# Side-chain replacements in a minibinder designed against a nucleoside phosphorylase domain-containing protein

The target was a nucleoside phosphorylase domain-containing protein from Lentisphaera.

Target sequence: MIALVFATEFELGVRNFEWEVFEGLKFTKLNDELCIIITGAGVAKTALSLVKLEKFRSLYKSIHFINIGIAGSLKNSDASQVYMPGSFVFNTFSLVESPSQGFVDSCYPQIDLYEGPCLATSAVPVWDEANHNHLRGLGAELVDMEAYLFANWAKECEQEFYFIKLISDQASEESKESFKSGAIRAIESISKGIESLEALISSSKEVDLTSIKKCFRVDP

Starting binder sequence: MTIEEYKEKLKEAAEALDEEKMDSVVDELAEEYPEEAFDVINEAFENAEGEVKKMYRSGLAFLDGSH

Computed backbone of the complex, before any changes:
Amino acid sequence: MIALVFATEFELGVRNFEWEVFEGLKFTKLNDELCIIITGAGVAKTALSLVKLEKFRSLYKSIHFINIGIAGSLKNSDASQVYMPGSFVFNTFSLVESPSQGFVDSCYPQIDLYEGPCLATSAVPVWDEANHNHLRGLGAELVDMEAYLFANWAKECEQEFYFIKLISDQASEESKESFKSGAIRAIESISKGIESLEALISSSKEVDLTSIKKCFRVDP
Amino acid sequence: MTIEEYKEKLKEAAEALDEEKMDSVVDELAEEYPEEAFDVINEAFENAEGEVKKMYRSGLAFLDGSH
């Protein structure tokens, strides 16, 4: 089983799916080998979903999770590229003054799963340069609102869990309209990627991570 | 304004296919109800079809521009 994990249905585009619920977890099976899971937007809903993901994975002898979504770029990342983060940090910028930093760092360790760019997860949207500079100082190239929680859970549970992120915005872009068009472009590529992955799986073709990543390629 | 009044304004903007009005209503809703704004618009998005659904998607993308 391959389970595509999304924070929100809106990231899937405008396609309508037949949603089911398993132990409070919203999902749909596209076929016998592919499903989509919706965990909810933001850190709190993602954290609550982890117990439900534990129950869900127990239904299958073998399952691979792939968190798919949009992310902001903290660098001049190529928006036509698909990114697969391999290390994960949590945004603690607003949590501490200097004397408590060591304690906060011990609560939110860096998670290293694979080779790939570093992704920071933030509990709130980050729009300001000070917060962006803090995240860059942690080594982050990307920012989202969920992936750290999945990565930490995957490490704790020894669960195969991969990450595919498409760029919605660039750190050098300063307008909300530029961010909006970037998000829509990324969502459209995700929607096409899901259809391509369905076709790939249905062809009985051997499915590996490289082939899956190619399904989500952003077209110029 | 109440959440129900915002829902009516979102619907008016979506049905008129008025992107500027949608962005303006989303901004006001998010300012006044920051914890509820996403769920309000997302419920409308999930229940919509066609061009109206695309308009709610546009509103959600406007709200969510930091990811």

All structures and binding effects described here were predicted by computation, and none should be taken as an experimental result.

## 1. K53F

K53F gave a large predicted loss relative to the starting design, the first template. In binder helix 4, Lys53 had rested against target Val14 and hydrogen-bonded to Asn16. With phenylalanine, the binder could not be placed reliably. A rigid ring without a hydrogen-bond donor probably suited this partly polar target loop poorly.

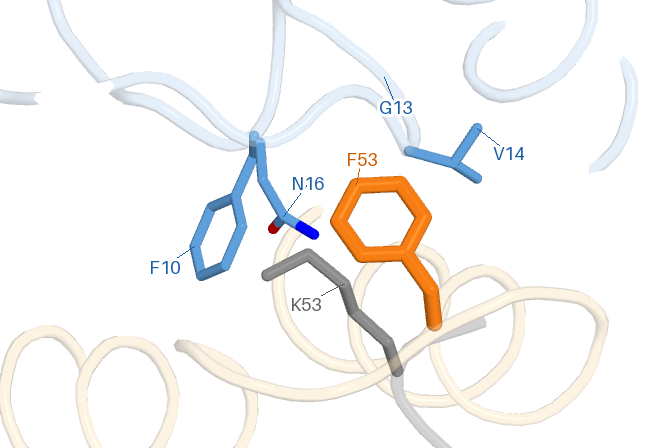
K53F near target Val14 and Asn16, with the old side chain in gray, the new one in orange and target residues in blue. These views use one predicted model apiece and draw its polar contacts as dashes; some don't hold up in repeat predictions, and the text doesn't count them.

## 2. F45E/L60F/A61I

F45E/L60F/A61I was predicted to be very harmful. Binder Phe45, in helix 3, and Leu60 and Ala61, in helix 4, had all contacted target Phe10, with Phe45 also meeting Glu9 and Ala61 meeting Lys180 and Ile184. The variant had no dependable binding geometry. Repulsion from Glu9 and crowding around Phe10 were both plausible, but could not be separated.

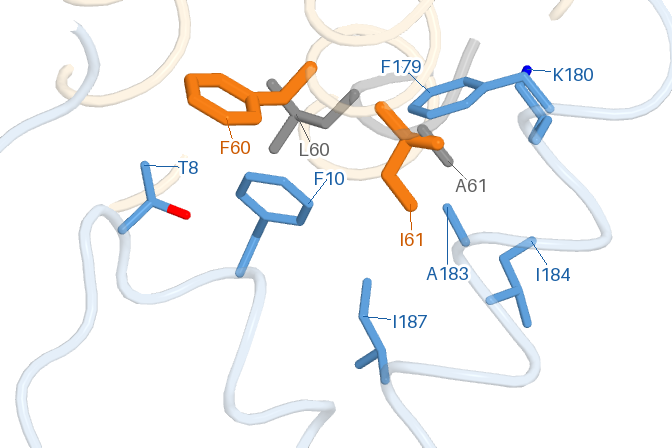
L60F and A61I with target Phe10, Phe179, Lys180 and Ile184.

## 3. D64M

D64M produced a large predicted gain and became the template. Asp64, in binder helix 4, had only grazed target Phe10 and Ile70. Methionine settled against Phe10 and Phe179, and the binder shifted on the target. Exchanging a carboxylate for a flexible, nonpolar chain probably allowed this aromatic patch to be covered without the cost of burying a charge.

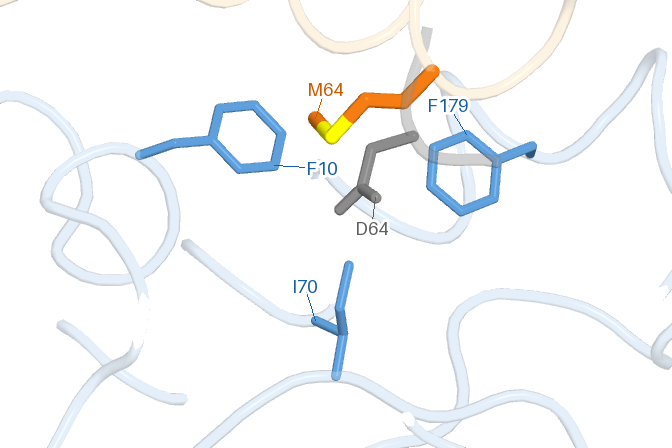
D64M with target Phe10, Ile70 and Phe179.

## 4. R57K

R57K led to a predicted loss. Arg57, in binder helix 4, had lain against target Phe10 and Val14 while forming a salt bridge with Glu188. Lysine kept the nonpolar contacts but not the bridge. It may therefore have left a charge near a hydrophobic surface with no partner to compensate.

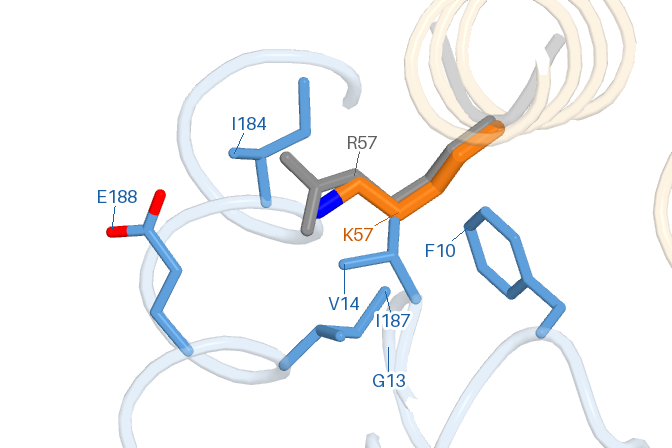
R57K with target Phe10, Val14 and Glu188.

## 5. E49D/L60M/G65M

E49D/L60M/G65M was predicted to be harmless but offered no advantage, and was not carried forward. In a binder loop, Asp49 hydrogen-bonded to target Asn16, which Glu49 had only brushed. In helix 4, Met60 preserved the contact with Phe10, and Met65 reached Lys176 and Phe179, where glycine had made little contact.

Binder Asn42 and Glu46 also gained hydrogen bonds to target Glu9 and Trp19, respectively, whereas binder Lys53 lost its packing against Asn16 and Lys54 its packing against Val14. These changes may have offset one another.

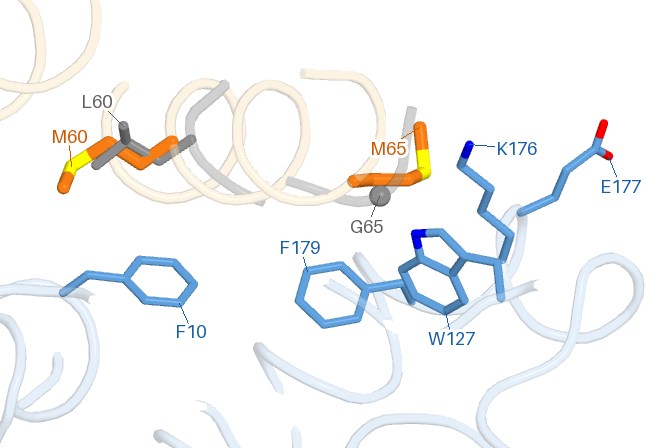
L60M and G65M with target Phe10, Lys176 and Phe179.

## 6. D23Q

D23Q was predicted to be harmful. Asp23, in binder helix 2, had formed a salt bridge with target Lys180, whereas neutral glutamine hardly engaged that residue. The negative charge, rather than polarity alone, appeared to be what mattered here.

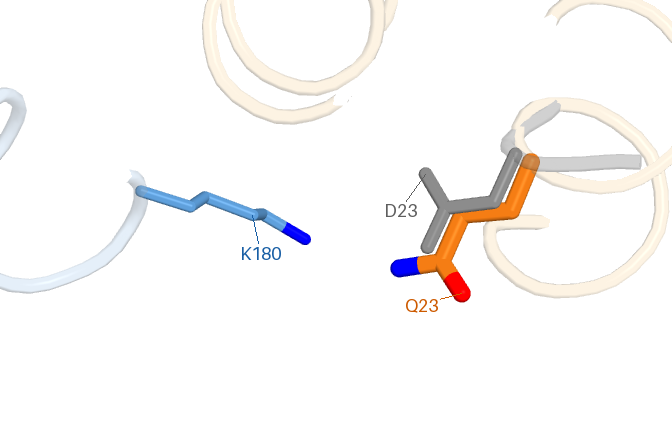
D23Q beside target Lys180.

## 7. M64V

M64V caused a large predicted loss. Met64 in binder helix 4 had spanned target Phe10 and Phe179, but the shorter valine reached only Phe10. Binder Lys53 also lost its packing against target Asn16. Hydrophobicity alone seemed insufficient at position 64, where length probably mattered and a β-branched residue may also have been less comfortable in the helix.

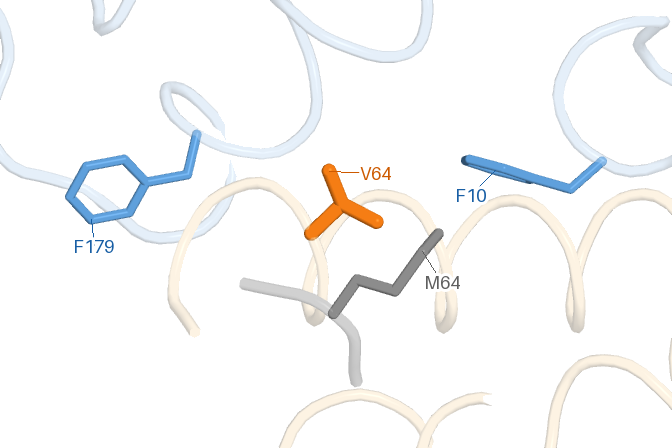
M64V with target Phe10 and Phe179.

## 8. K53A/L60I/M64I

For K53A/L60I/M64I, all in binder helix 4, the predicted loss was large. Ala53 still touched target Val14 but gave up the packing and hydrogen bond that lysine had made with Asn16. Ile60 retained Phe10, and Ile64 retained both Phe10 and Phe179. The missing Asn16 interaction was the most visible change, although the two β-branched replacements could also have contributed.

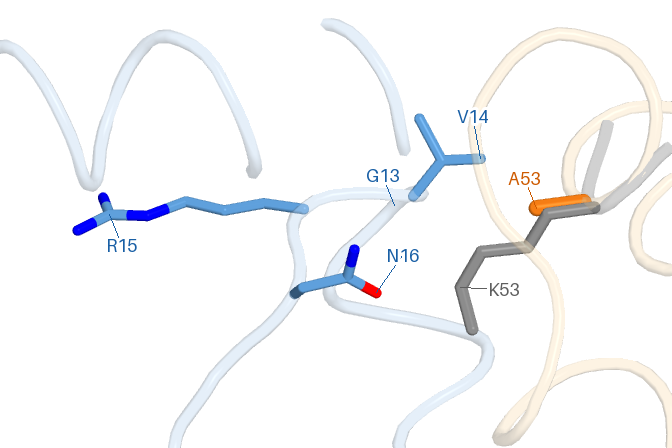
K53A beside the target loop from Gly13 to Asn16.

## 9. L60P

L60P was predicted to be strongly harmful. Leu60 had sat against target Phe10, and with proline in its place the complex had no well-defined arrangement. Proline lacks a backbone amide hydrogen and probably disturbed binder helix 4, which carried much of the interface.

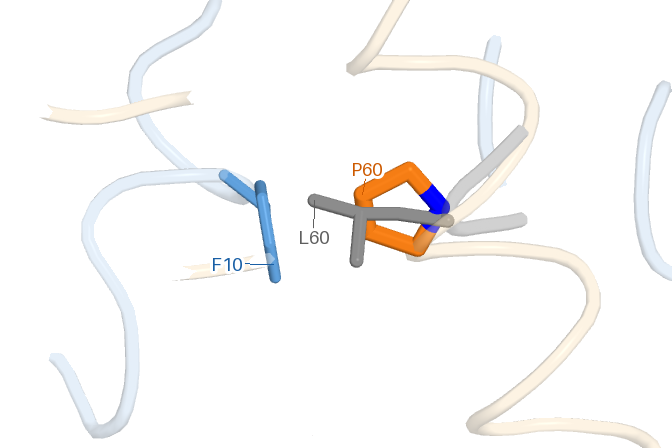
L60P beside target Phe10.

## 10. E46H/K54L/A61V

E46H/K54L/A61V resulted in a predicted loss. In binder helix 3, Glu46 had formed a salt bridge with target Lys26 while lying close to the like-charged Glu9. Histidine hydrogen-bonded to Glu9 but gave up the bridge. In helix 4, Leu54 kept the contact with Val14, and Val61 held Phe10 and Lys180 while exchanging Ile184 for Phe179.

Binder Phe38 and Met64 gained contacts with target Phe10 and Ile70, respectively. However, binder Arg57 lost its packing against Phe10 and Val14, and Lys53 its packing against Asn16. Helix 4 may have been seated less well, but no single replacement could be held responsible.

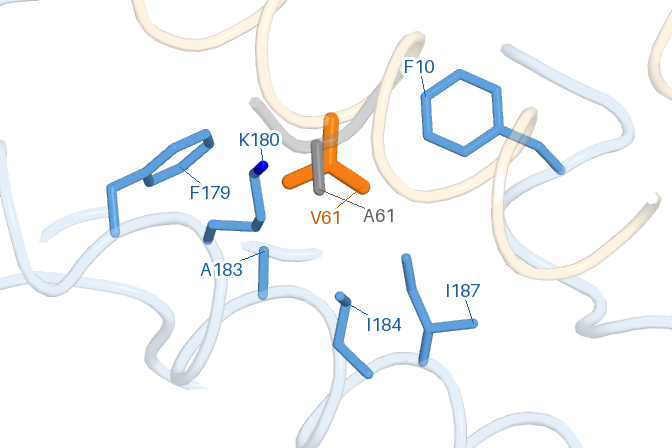
A61V with target Phe10, Phe179, Lys180 and Ile184.

## 11. S66Q

S66Q was predicted to be harmless, with no appreciable gain, and the template was kept. Ser66, at the end of binder helix 4, had made only marginal contact with target Lys176. Glutamine skimmed Lys176 and Glu177 without engaging either, consistent with a peripheral position.

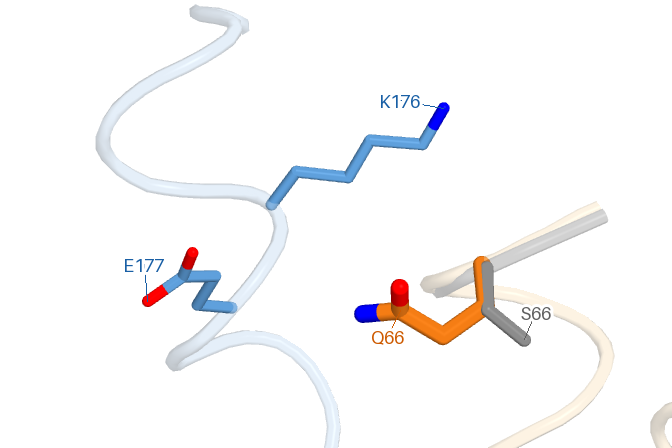
S66Q near target Lys176 and Glu177.

## 12. E19F

With E19F came a predicted loss. Glu19, in binder helix 2, had shared target Lys180 with binder Asp23 as a salt-bridge partner. Phenylalanine made no persistent contact with the target, so an ion pair was apparently surrendered for nothing in return.

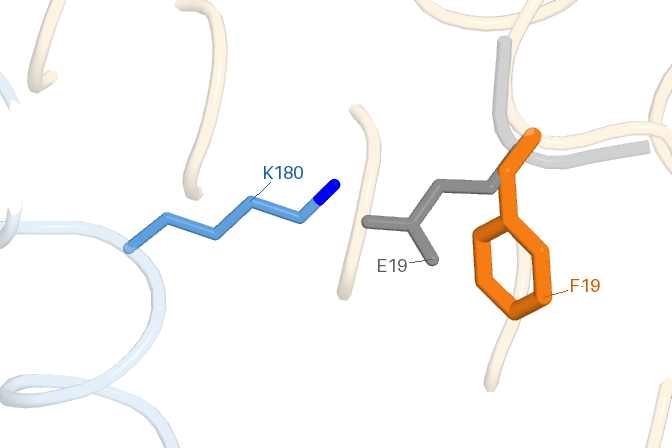
E19F beside target Lys180.

## 13. K53T

K53T was predicted to be very harmful. The template's Lys53, in helix 4, had lain along target Val14 and Asn16 and hydrogen-bonded to the latter. The threonine variant could not be positioned with confidence. Although threonine can donate a hydrogen bond, it was probably too short to reproduce the interaction.

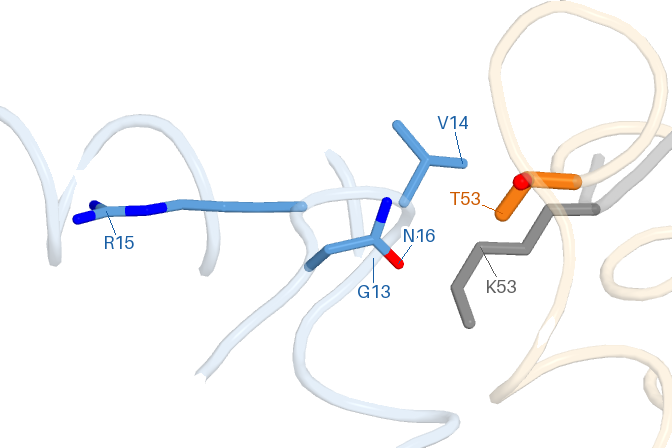
K53T near target Val14 and Asn16.

## 14. D23E

D23E brought neither a predicted gain nor a loss, and Asp23 was retained. Glutamate preserved the salt bridge from binder helix 2 to target Lys180. Comparison with D23Q, which had a similar length but no charge, suggested that this position needed a carboxylate and tolerated either length.

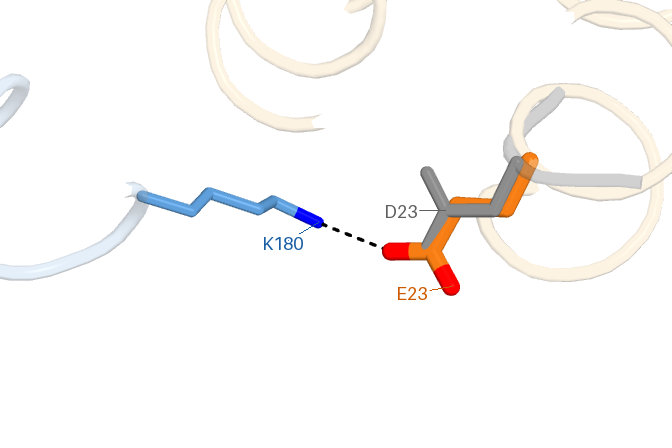
D23E beside target Lys180.

## 15. K53H/K54M/A61V

K53H/K54M/A61V incurred a large predicted loss. These helix 4 replacements altered binder residues that had met target Val14 and Asn16 (Lys53), Val14 (Lys54), and Phe10, Lys180 and Ile184 (Ala61). No reliable model of the complex emerged, so the new contacts could not be assessed. The single replacements of Lys53 made that position a likely contributor, without clearing the other two.

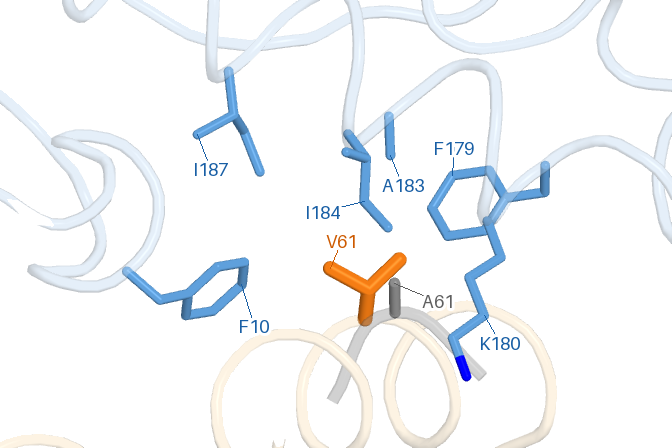
A61V with target Phe10, Phe179, Lys180 and Ile184.

## 16. R57M

R57M was predicted to be helpful and was carried into the template. In binder helix 4, methionine kept arginine's contacts with target Phe10 and Val14, added Gly13 and Ile184, and gave up the salt bridge with Glu188. Binder Asn42 also gained a hydrogen bond to target Glu9.

Because both lysine and methionine lost the bridge, its absence alone could not explain the R57K result. This largely hydrophobic site seemed to favor an uncharged chain with broader packing, and to accept a charge best when it was paired.

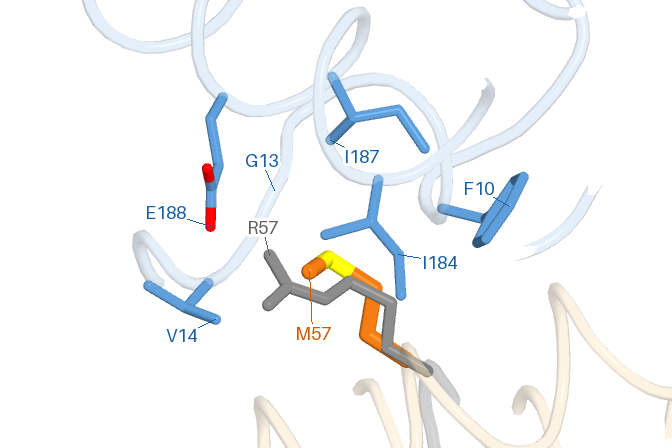
R57M with target Phe10, Gly13, Val14, Ile184 and Glu188.

## 17. N42M/F45H/S58Y

N42M/F45H/S58Y yielded a predicted gain and became the template. In binder helix 3, Met42 traded asparagine's hydrogen bond to target Glu9 for packing against Thr8, Glu9 and Phe10. Phe45 had touched Glu9, Phe10 and Gly13; His45 stayed against Glu9, left Phe10 and hydrogen-bonded to the Gly13 backbone. In helix 4, Tyr58 lay against Lys180 and Ile184, replacing serine's hydrogen bond to Lys180.

Wider nonpolar coverage and the backbone hydrogen bond may each have helped, but the replacements were not tested separately.

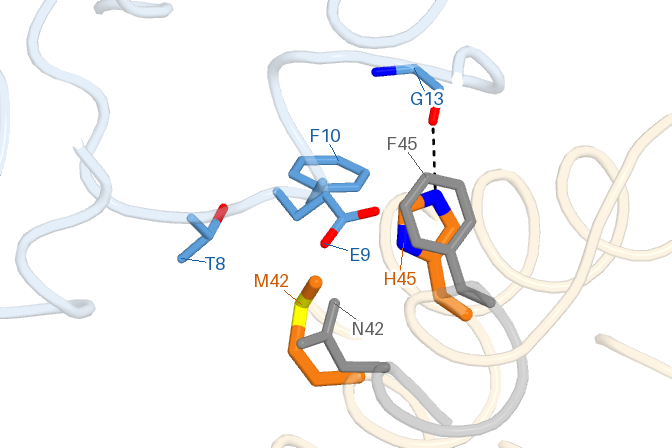
N42M and F45H with target Thr8, Glu9, Phe10 and Gly13.

## Resulting design and preferences of the target

The best design overall was N42M/F45H/R57M/S58Y/D64M, which showed a large predicted gain over the starting binder and a confidently modelled interface.

Final binder sequence: MTIEEYKEKLKEAAEALDEEKMDSVVDELAEEYPEEAFDVIMEAHENAEGEVKKMYMYGLAFLMGSH

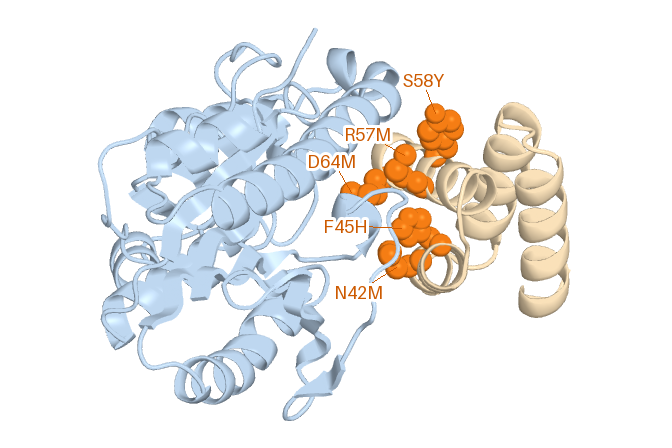
The whole final complex, with the target in pale blue, the binder in pale orange and side chains that differ from the start as orange spheres.

The predictions favored nonpolar coverage of target Phe10 and neighboring Phe179 and Ile184. The clearest evidence was for long, flexible methionines at binder positions 64 and 57. Leu60 and Ala61 completed this surface, with methionine tolerated at 60 in one combination. Met42, His45 and Tyr58 were favored as a set, and Phe38 covered target Thr8 and Ala41, although it was never varied.

Around this center, the predictions favored specific polar partners. Binder Lys53 reached target Val14 and Asn16 and, in the final model, also formed a salt bridge with Glu9; every variant that replaced it showed a large predicted loss. Target Lys180 was best served by acidic residues at binder positions 19 and 23. Binder Glu46 bridged to target Lys26 and Lys54 lay against Val14, but neither was tested alone.

Features to avoid, according to the predictions, were aspartate or the short valine at binder position 64, lysine at 57, proline at 60, and removal of either negative charge facing target Lys180. Larger, β-branched residues at 61 appeared only in unfavorable combinations and remained suspect, while the additions at the end of helix 4 brought no net predicted gain.